The target is a carboxypeptidase regulatory-like domain-containing protein from the bacterium Modestobacter, and the chain shown may be only one domain of it. The binder is a 92-residue minibinder built mostly from helices.

Target sequence: MSTSDLPDDELVRRLARAVAVHDPVPPELLAFAREAFTWRTVDAELAELVADSRETAGAGLRGPSDVRLLTFSAGDQQLDLELLVDGATRRLVGELTPAGPAHVVVEHAGGTLTEDADELGRFLVAGVPPGRIRVRCEPAGGTAVVTPWLDD

Starting binder sequence: SLLDEFFEFLASLLSEYQPEMVADYAIYGSFDYYKDRIIDNVVRRAKRLAAGGGPGAPYRSIAESMSDEELKRIVRIQYEIMSERLKERLEQ

Folding the sequences together gives this model.
């Protein structure tokens, strides 16, 4: 099916309707915007989410979603994340490819958590608050990578 | 229609980037910093999900019938609409 058969104004109207279904702007997004000025300016490649275990749950049967597995790609780099529920907080286990040390920053509404990835590119961040987070990885050699903001 | 449902599916994927869009606007005064990367990421993810067995599966035939350029055009128009709505709310 092709959209080339639709007049431009009809296409835009239908696309606007589709956007409106998914986009009452949540009040917390406006509050989030006001906090954004306090975070570091991101000078990093925005990673693409290439796999999310939450998206395949309906296709393949999985147990309770205590664990969310995420894979991100940015150029030649890959970031594998495991987000585990740990009572009132989360644990984030990660692995960078290619392997190597990196500075890791987890951004959330209340601030940041920092850790270092080891020579195998592995890191663990405990005490991650629930809610929207973003992971930024600054490898010792190579381009910094940042995930999209992830909803819990 | 199924096409309108596909447009809603694309919009849902795009809406996950609203925090990035908002942050860019707050920092740089525009929605352009990650715009092209976001559009590309949404198109690639939509095609991957449509080819799989999950939430995109109903749209496989539609996604396969469209070129990358056509999909990017659709998502770019949605991005621009979403940007204007975000801008209006942020300026209130």
């Amino acid at each position: 099916m092709s959209t080339s058969d639709l007049p431009d104004d009809e296409l835009v109207r239908r696309l606007a309707r589709a956007v409106a279904v998914h986009d009452p702007v949540p009040p917390e997004l406006l509050a989030f915007a006001r906090e954004a000025f306090t975070w570091r300016t991101v000078d990093a490649e925005l990673a693409e989410l290439v796999a999310d275990s939450r998206e395949t749950a309906g296709a393949g049967l999985r147990g309770p979603s205590d664990v969310r597995l995420l894979t991100f790609s940015a150029g030649d780099q890959q970031l594998d994340l495991e987000l585990l529920v740990d009572g009132a907080t989360r644990r984030l286990v990660g692995e960078l490819t290619p392997a190597g040390p990196a500075h890791v920053v987890v951004e959330h509404a209340g601030g940041t958590l920092t850790e270092d990835a080891d020579e195998l590119g592995r890191f663990l961040v405990a005490g991650v608050p629930p809610g929207r987070i973003r992971v930024r990885c600054e490898p010792a050699g190579g381009t910094a990578v940042v995930t999209p903001w992830l909803d819990d | 229609s199924l096409l309108d449902e596909f447009f809603e599916f694309l919009a849902s994927l795009l809406s996950e980037y609203q925090p990035e869009m908002v942050a860019d606007y707050a920092i740089y005064g525009s929605f352009d910093y990650y715009k092209d990367r976001i559009i590309d990421n949404v198109v690639r993810r939509a095609k991957r999900l449509a080819a799989g067995g999950g939430p995109g599966a109903p749209y496989r035939s539609i996604a396969e019938s469209m070129s990358d350029e056509e999909l990017k055009r659709i998502v770019r128009i949605q991005y621009e609409i979403m940007s204007e709505r975000l801008k209006e709310r942020l300026e209130q």

The site on the target has two halves. One is a pair of helices with the loop between them: T3, D8, L11, R14, L15, A18 and V19, then H22 to P26, then L29, L30 and A33. The other is a more polar edge: R40 to V42, E45 to V50, E55, R132, R134, and the P148/W149 corner. In the starting design, binder helices 1 and 4 lie along the greasy half, while helix 2 faces the strand from L46 to V50. The structures and the binding effects described here are all computed, not measured; plausible as they are, they remain predictions.

The first mutant combines A26V, P58K and R89Y, and it brings a predicted loss, so the starting design stays the baseline. In the baseline, A26 (helix 1) packs on target F37, R89 (helix 4) packs on V25, and P58 sits in a loop with no lasting contact. The model does not place this mutant reliably, so its new contacts can't be read and the loss can't be pinned on any one change.

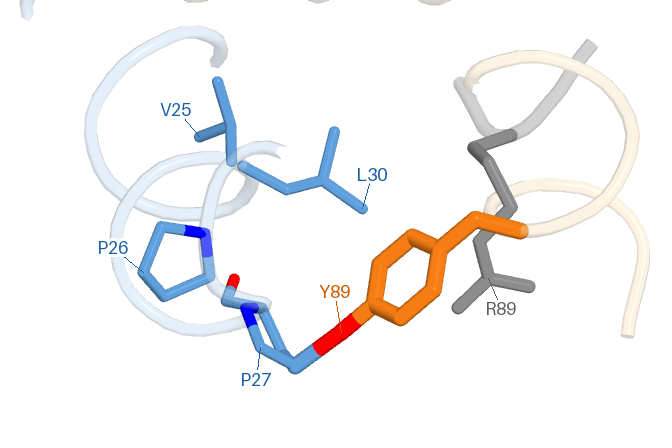
R89Y beside target V25, P26, P27 and L30, with the old side chain in gray, the new one in orange and the target in blue. The close-ups each come from a single predicted structure, whose polar contacts are dashed; some don't hold up in repeat predictions, and the text doesn't count them.

N41F, in helix 2, is a single change, and predicted affinity rises; this mutant becomes the baseline. N41 makes an H-bond to the backbone of target A47 and packs on E48. F41 gives up that H-bond and packs on L46, A47 and E48 instead. The likely reason is that a large aromatic ring covers more of the nonpolar surface at L46 and A47 than a small polar side chain does.

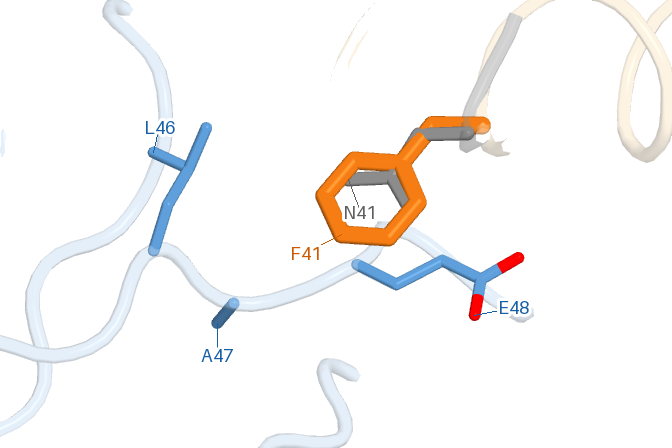
N41F against target L46, A47 and E48.

Q18M, Y34N and F41N are made together, and predicted affinity is much lower; the baseline holds. Q18 (helix 1) only grazes H22, D23 and P24. Y34, in the loop before helix 2, makes an H-bond to the backbone of A44 and packs on L46, and F41 has the contacts just described. No trustworthy pose comes out for the mutant. Losing two aromatic rings near L46 may contribute, but the three effects can't be separated.

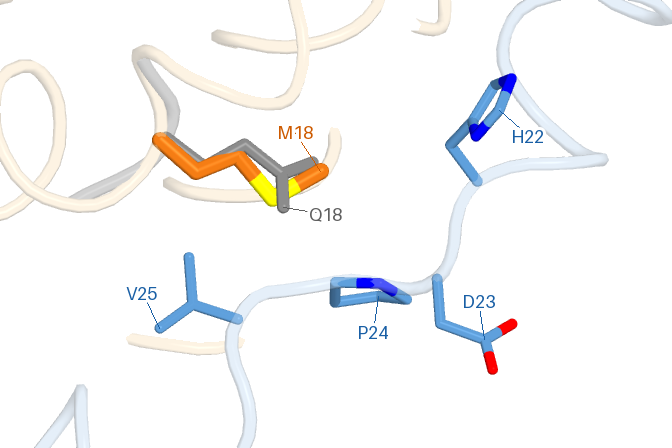
Q18M, laid onto the earlier design's pose, near target H22, D23, P24 and V25.

A26V, F41N and E80D together give a predicted loss, and the baseline is kept. N41 regains its H-bond to the backbone of A47 but no longer packs on L46 or A47. V26 now packs on F37, and position 80 (helix 4) touches nothing before or after. The lost ring at 41 is a plausible cause, in line with the gain from N41F, though three changes share the result.

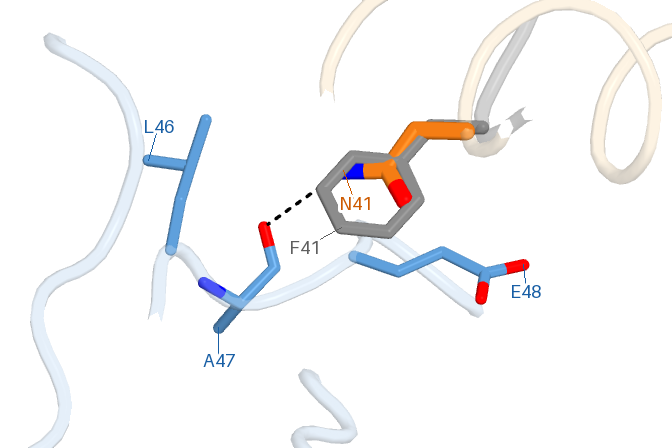
F41N against target L46, A47 and E48.

Y28W and Y34D are paired, and the mutant shows a predicted gain; both changes go into the baseline. Y28, near the end of helix 1, brushes D43, while W28 has no lasting contact. D34 still packs on L46 but loses the H-bond that Y34 makes to the backbone of A44. These contacts don't explain the gain. One possibility is that a negative charge at 34 suits a surface that includes R40.

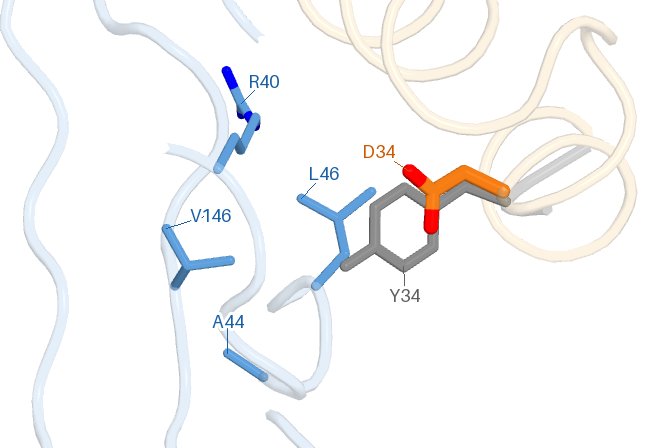
Y34D near target R40, A44, L46 and V146.

With P19A and R37K, predicted affinity is about level, and the baseline is unchanged. P19 (helix 1) packs on L29 and W149, and A19 keeps both. R37 (helix 2) skims L46; K37 skims E45 and L46. Lysine keeps the positive charge, which probably helps make this swap a mild one.

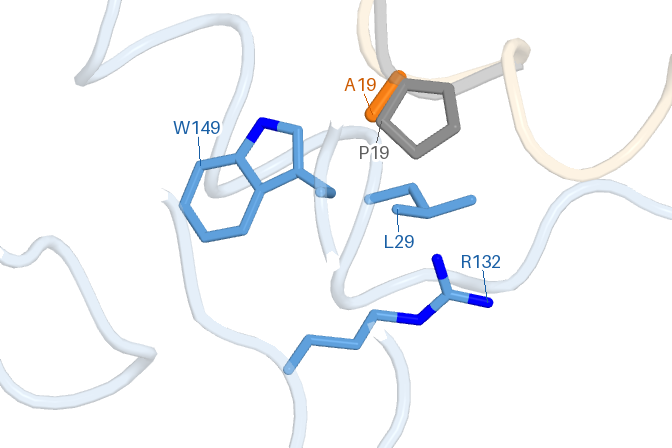
P19A beside target L29, R132 and W149.

L49D and P55I together bring a large predicted loss, so the baseline stays. L49 (helix 2) packs on target E55, and P55, in the loop after that helix, just reaches the same residue; neither replacement keeps a steady contact. The whole pose shifts, and Y17, P19 and E20 lose packing at P148 and W149. An aspartate facing E55 would set two negative charges against each other, a likely but unisolated part of the loss.

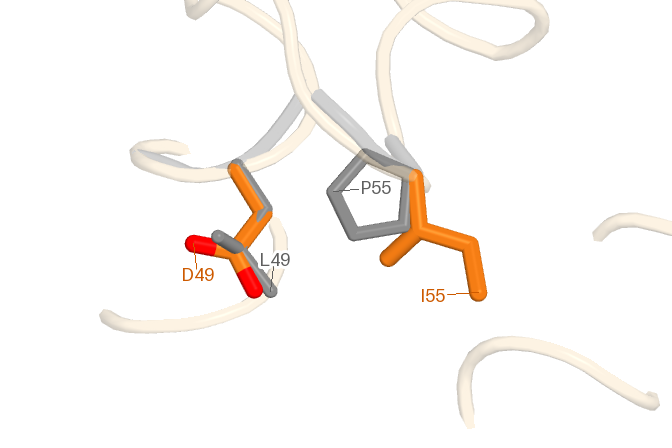
L49D and P55I, with the old binder laid onto the new pose; no target residue is close enough to be drawn.

D32E, a single change in the loop after helix 1, also gives a large predicted loss, and the baseline stands. Neither D32 nor E32 has a steady contact with the target, and the charge is the same. Yet the pose moves: Y17 and E20 swap P148 for R132, and P19 leaves W149. The direct contacts don't say why one extra carbon matters so much here.

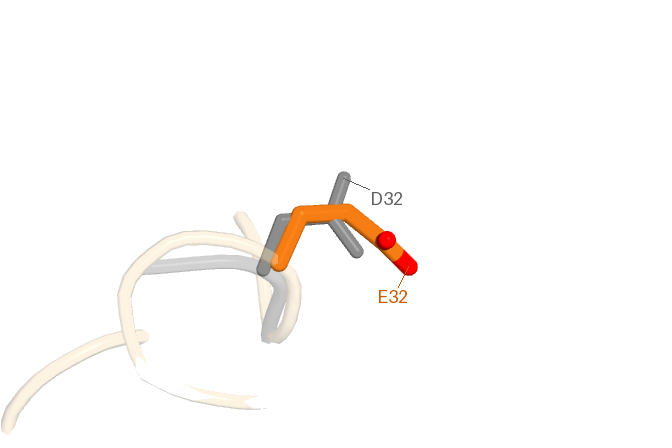
D32E, with the old binder laid onto the new pose; no target residue is close enough to be drawn.

F41E with Q78L sends predicted affinity down sharply; the baseline is retained. F41 packs on L46, A47 and E48, and Q78 (helix 4) packs on L15 and V19. The mutant has no pose worth reading. A glutamate at 41 would bring negative charge next to E48 in place of a ring, which probably hurts, but Q78L can't be cleared of blame.

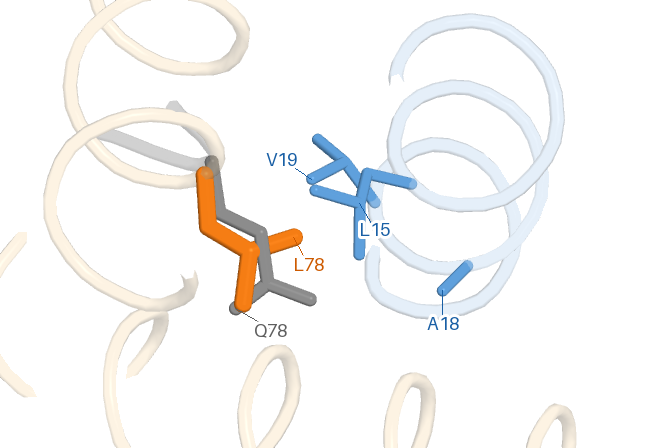
Q78L, laid onto the earlier design's pose, near target L15, A18 and V19.

Y17E, A23Y and R45M are combined, and the predicted loss is large; the baseline does not move. The mutant gains a good deal on paper: E17 (helix 1) forms a salt bridge with R132, and Y23 packs on L29, F32, E107, H108 and W149. Against that, Y17's packing on P148 goes, R45 (helix 2) loses its salt bridge with E55, and E20 loses its H-bond to the backbone of W149. New contacts evidently don't guarantee a better prediction, and no single change can be blamed.

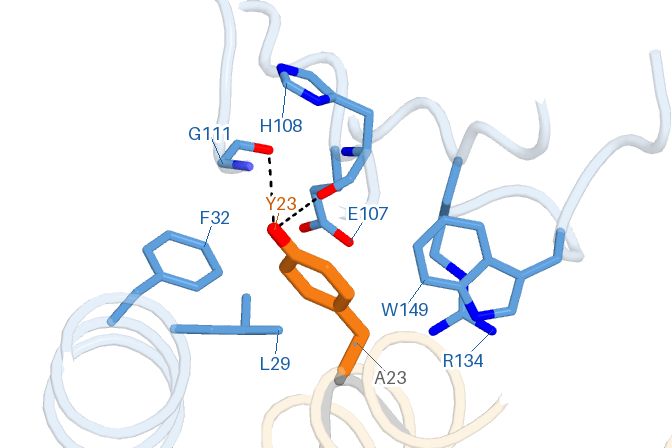
A23Y near target L29, F32, E107, H108, G111, R134 and W149, with the old binder laid onto the new pose.

S1D and F41S make up the next mutant, whose predicted affinity is far lower, and the baseline carries on. D1, at the start of the chain, forms a salt bridge with R14, where S1 only grazes it. S41 loses all steady contact with L46, A47 and E48. Serine is too small and polar to replace the ring, which may outweigh the new salt bridge, although packing around P148 and W149 is disturbed too.

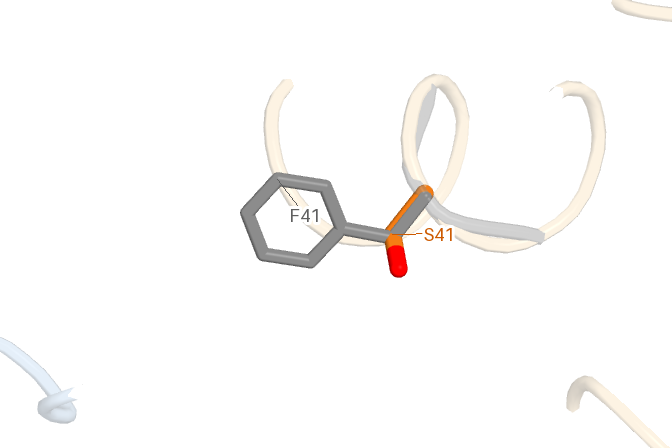
F41S, with the old binder laid onto the new pose; no target residue is close enough to be drawn.

E20D, A26V and I27S, all in helix 1, come with a predicted gain, and the three become part of the baseline. D20 keeps the H-bond to the backbone of W149 and the packing on P148, lets go of L46 and packs on W149. V26 has no steady contact. I27 packs on R40, whereas S27 makes an H-bond to T41. The shorter acid may simply fit the P148/W149 corner better, but the gain belongs to the set.

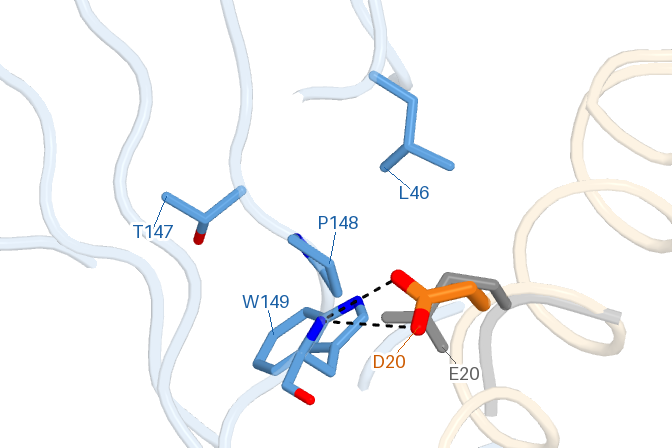
E20D near target L46, T147, P148 and W149.

D20N and S27D leave predicted affinity essentially unchanged, so the baseline remains. N20 keeps its H-bond to the backbone of W149 and its packing on P148, but not on W149. D27 packs on R40 in place of the H-bond to T41. One negative charge goes and another arrives close by, which may be why the two roughly balance.

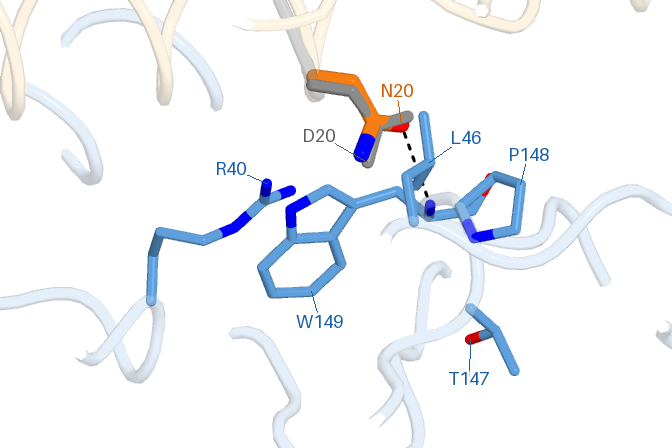
D20N near target R40, L46, T147, P148 and W149.

P19A alone gives no clear predicted change, and the baseline is the same. P19 packs on L29, R132 and W149; A19 keeps only W149. The smaller side chain seems to be tolerated here, as it was alongside R37K.

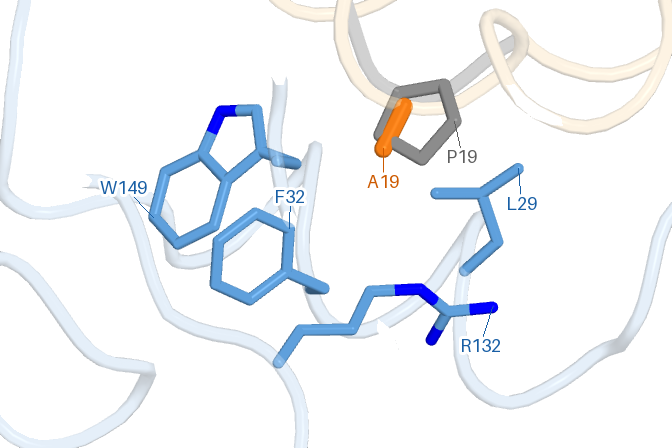
P19A beside target L29, F32, R132 and W149.

E8M and D20W together cause a large predicted loss, and the baseline is untouched. M8 (helix 1) still packs on A18 and V21, but the backbone H-bond to H22 is gone. W20 leaves P148 and W149 for R40, L46, R134 and V146, and its H-bond to the backbone of W149 goes as well. Tryptophan is probably too bulky for the spot a short acid fills, though E8M may share the cost.

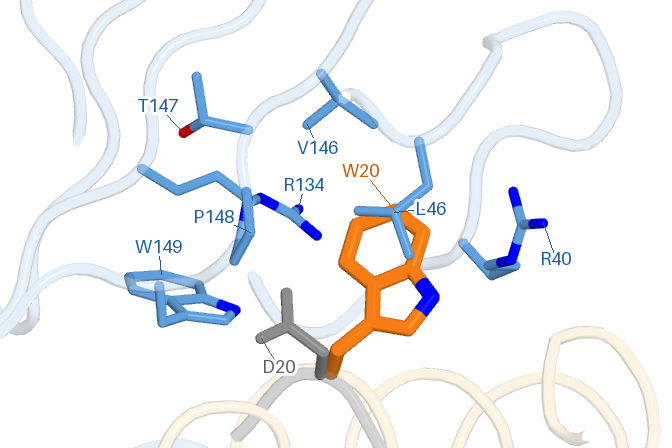
D20W near target R40, L46, R134, V146, T147, P148 and W149.

I38D and M82V are tried together; predicted affinity falls steeply and the baseline persists. I38 (helix 2) packs on L46, and M82 (helix 4) packs on V19. The mutant's placement is too uncertain to interpret. A charged aspartate is a poor partner for L46, so I38D is a reasonable suspect, but not an isolated one.

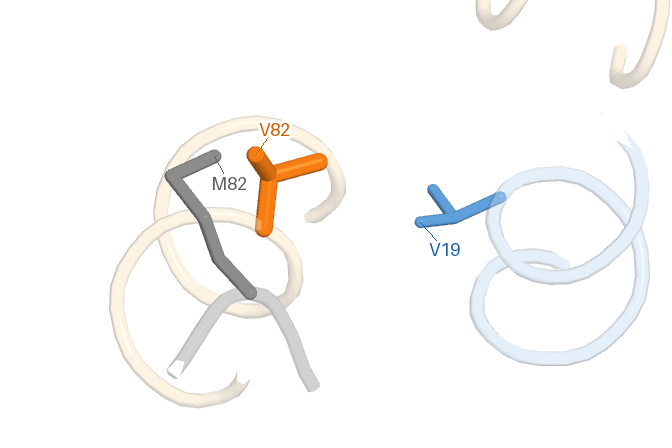
M82V near target V19.

S27I, a single change in helix 1, gives a large predicted loss, and the baseline keeps its serine. S27 makes an H-bond to T41. I27 loses it and only skims R40, E107, R134 and R136. A bulky greasy side chain among so many charged ones is probably a poor match.

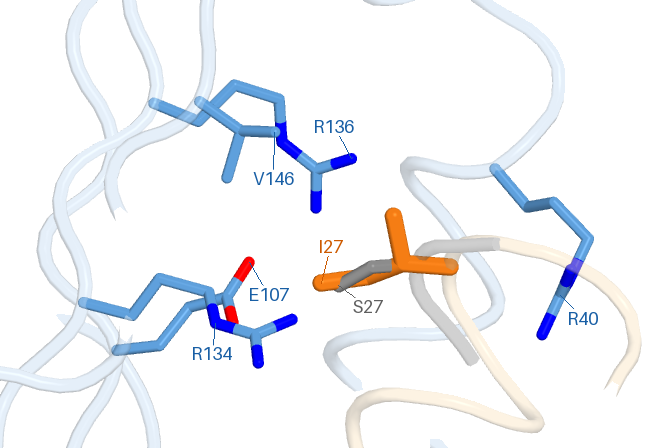
S27I near target R40, E107, R134, R136 and V146, with the old binder laid onto the new pose.

S27A and W28F, neighbors in helix 1, yield a predicted gain and are carried forward. A27 drops the H-bond to T41 and packs on R40. W28 packs on T41, while F28 packs on R40 and V42. Around them, D24 forms a salt bridge with R40, and Y33 packs on R40 and makes an H-bond to the backbone of V42. The smaller ring may fit more neatly beside R40, but the two changes aren't separated.

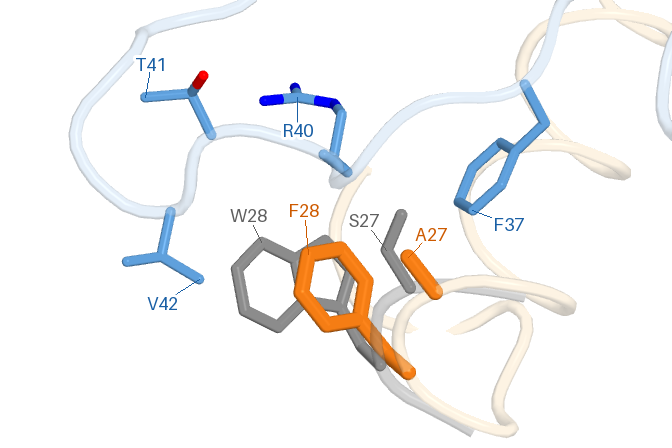
S27A and W28F near target F37, R40, T41 and V42.

This last mutant is the best design overall, with a large predicted gain over the start. It carries E20D, A26V, I27A, Y28F, Y34D and N41F.

Final binder sequence: SLLDEFFEFLASLLSEYQPDMVADYVAFGSFDYDKDRIIDFVVRRAKRLAAGGGPGAPYRSIAESMSDEELKRIVRIQYEIMSERLKERLEQ

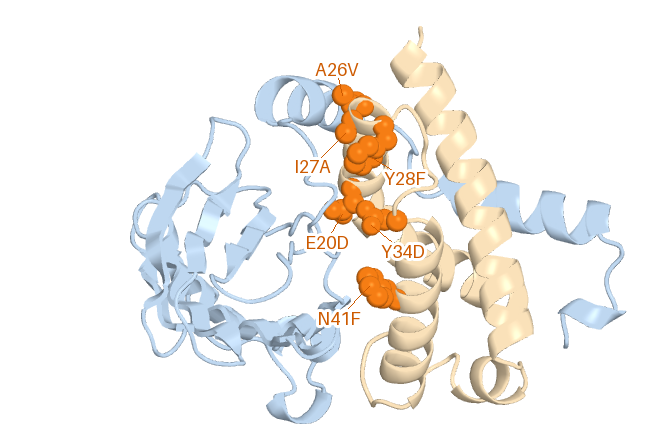
The whole final complex, with the target in pale blue, the binder in pale orange and the side chains that differ from the start as orange spheres.

The predictions favor a binder that treats the two halves of this target differently. Along the helices, it wants nonpolar side chains: F7, I74, I77 and I81 cover L11, L15 and V19, while L86 and L90 reach V25 and L30. Charged residues frame that patch, with D4 pairing with R14 and R73 with D8. These positions are never changed here, so their value is read from contacts alone.

At L46 to E48, position 41 wants a large aromatic. Phenylalanine alone improves on asparagine, and every mutant that replaces it with asparagine, serine or glutamate does worse, always with other changes present. I38 adds nonpolar cover on L46, and R44 and R45 answer E48 and E55. An acid at 49, facing E55, looks unwise.

Around R40, the favored pattern is acids at 24 and 34, a small residue at 27 and an aromatic at 28. Isoleucine at 27 is the clearest thing to avoid, since it fails as a single change. At the P148/W149 corner, a short side chain that can H-bond to the backbone of W149 suits position 20: aspartate and asparagine come out about level, while tryptophan appears in a much weaker pair. Position 19 accepts proline or alanine. D32 is best left alone, even though it touches nothing on the target.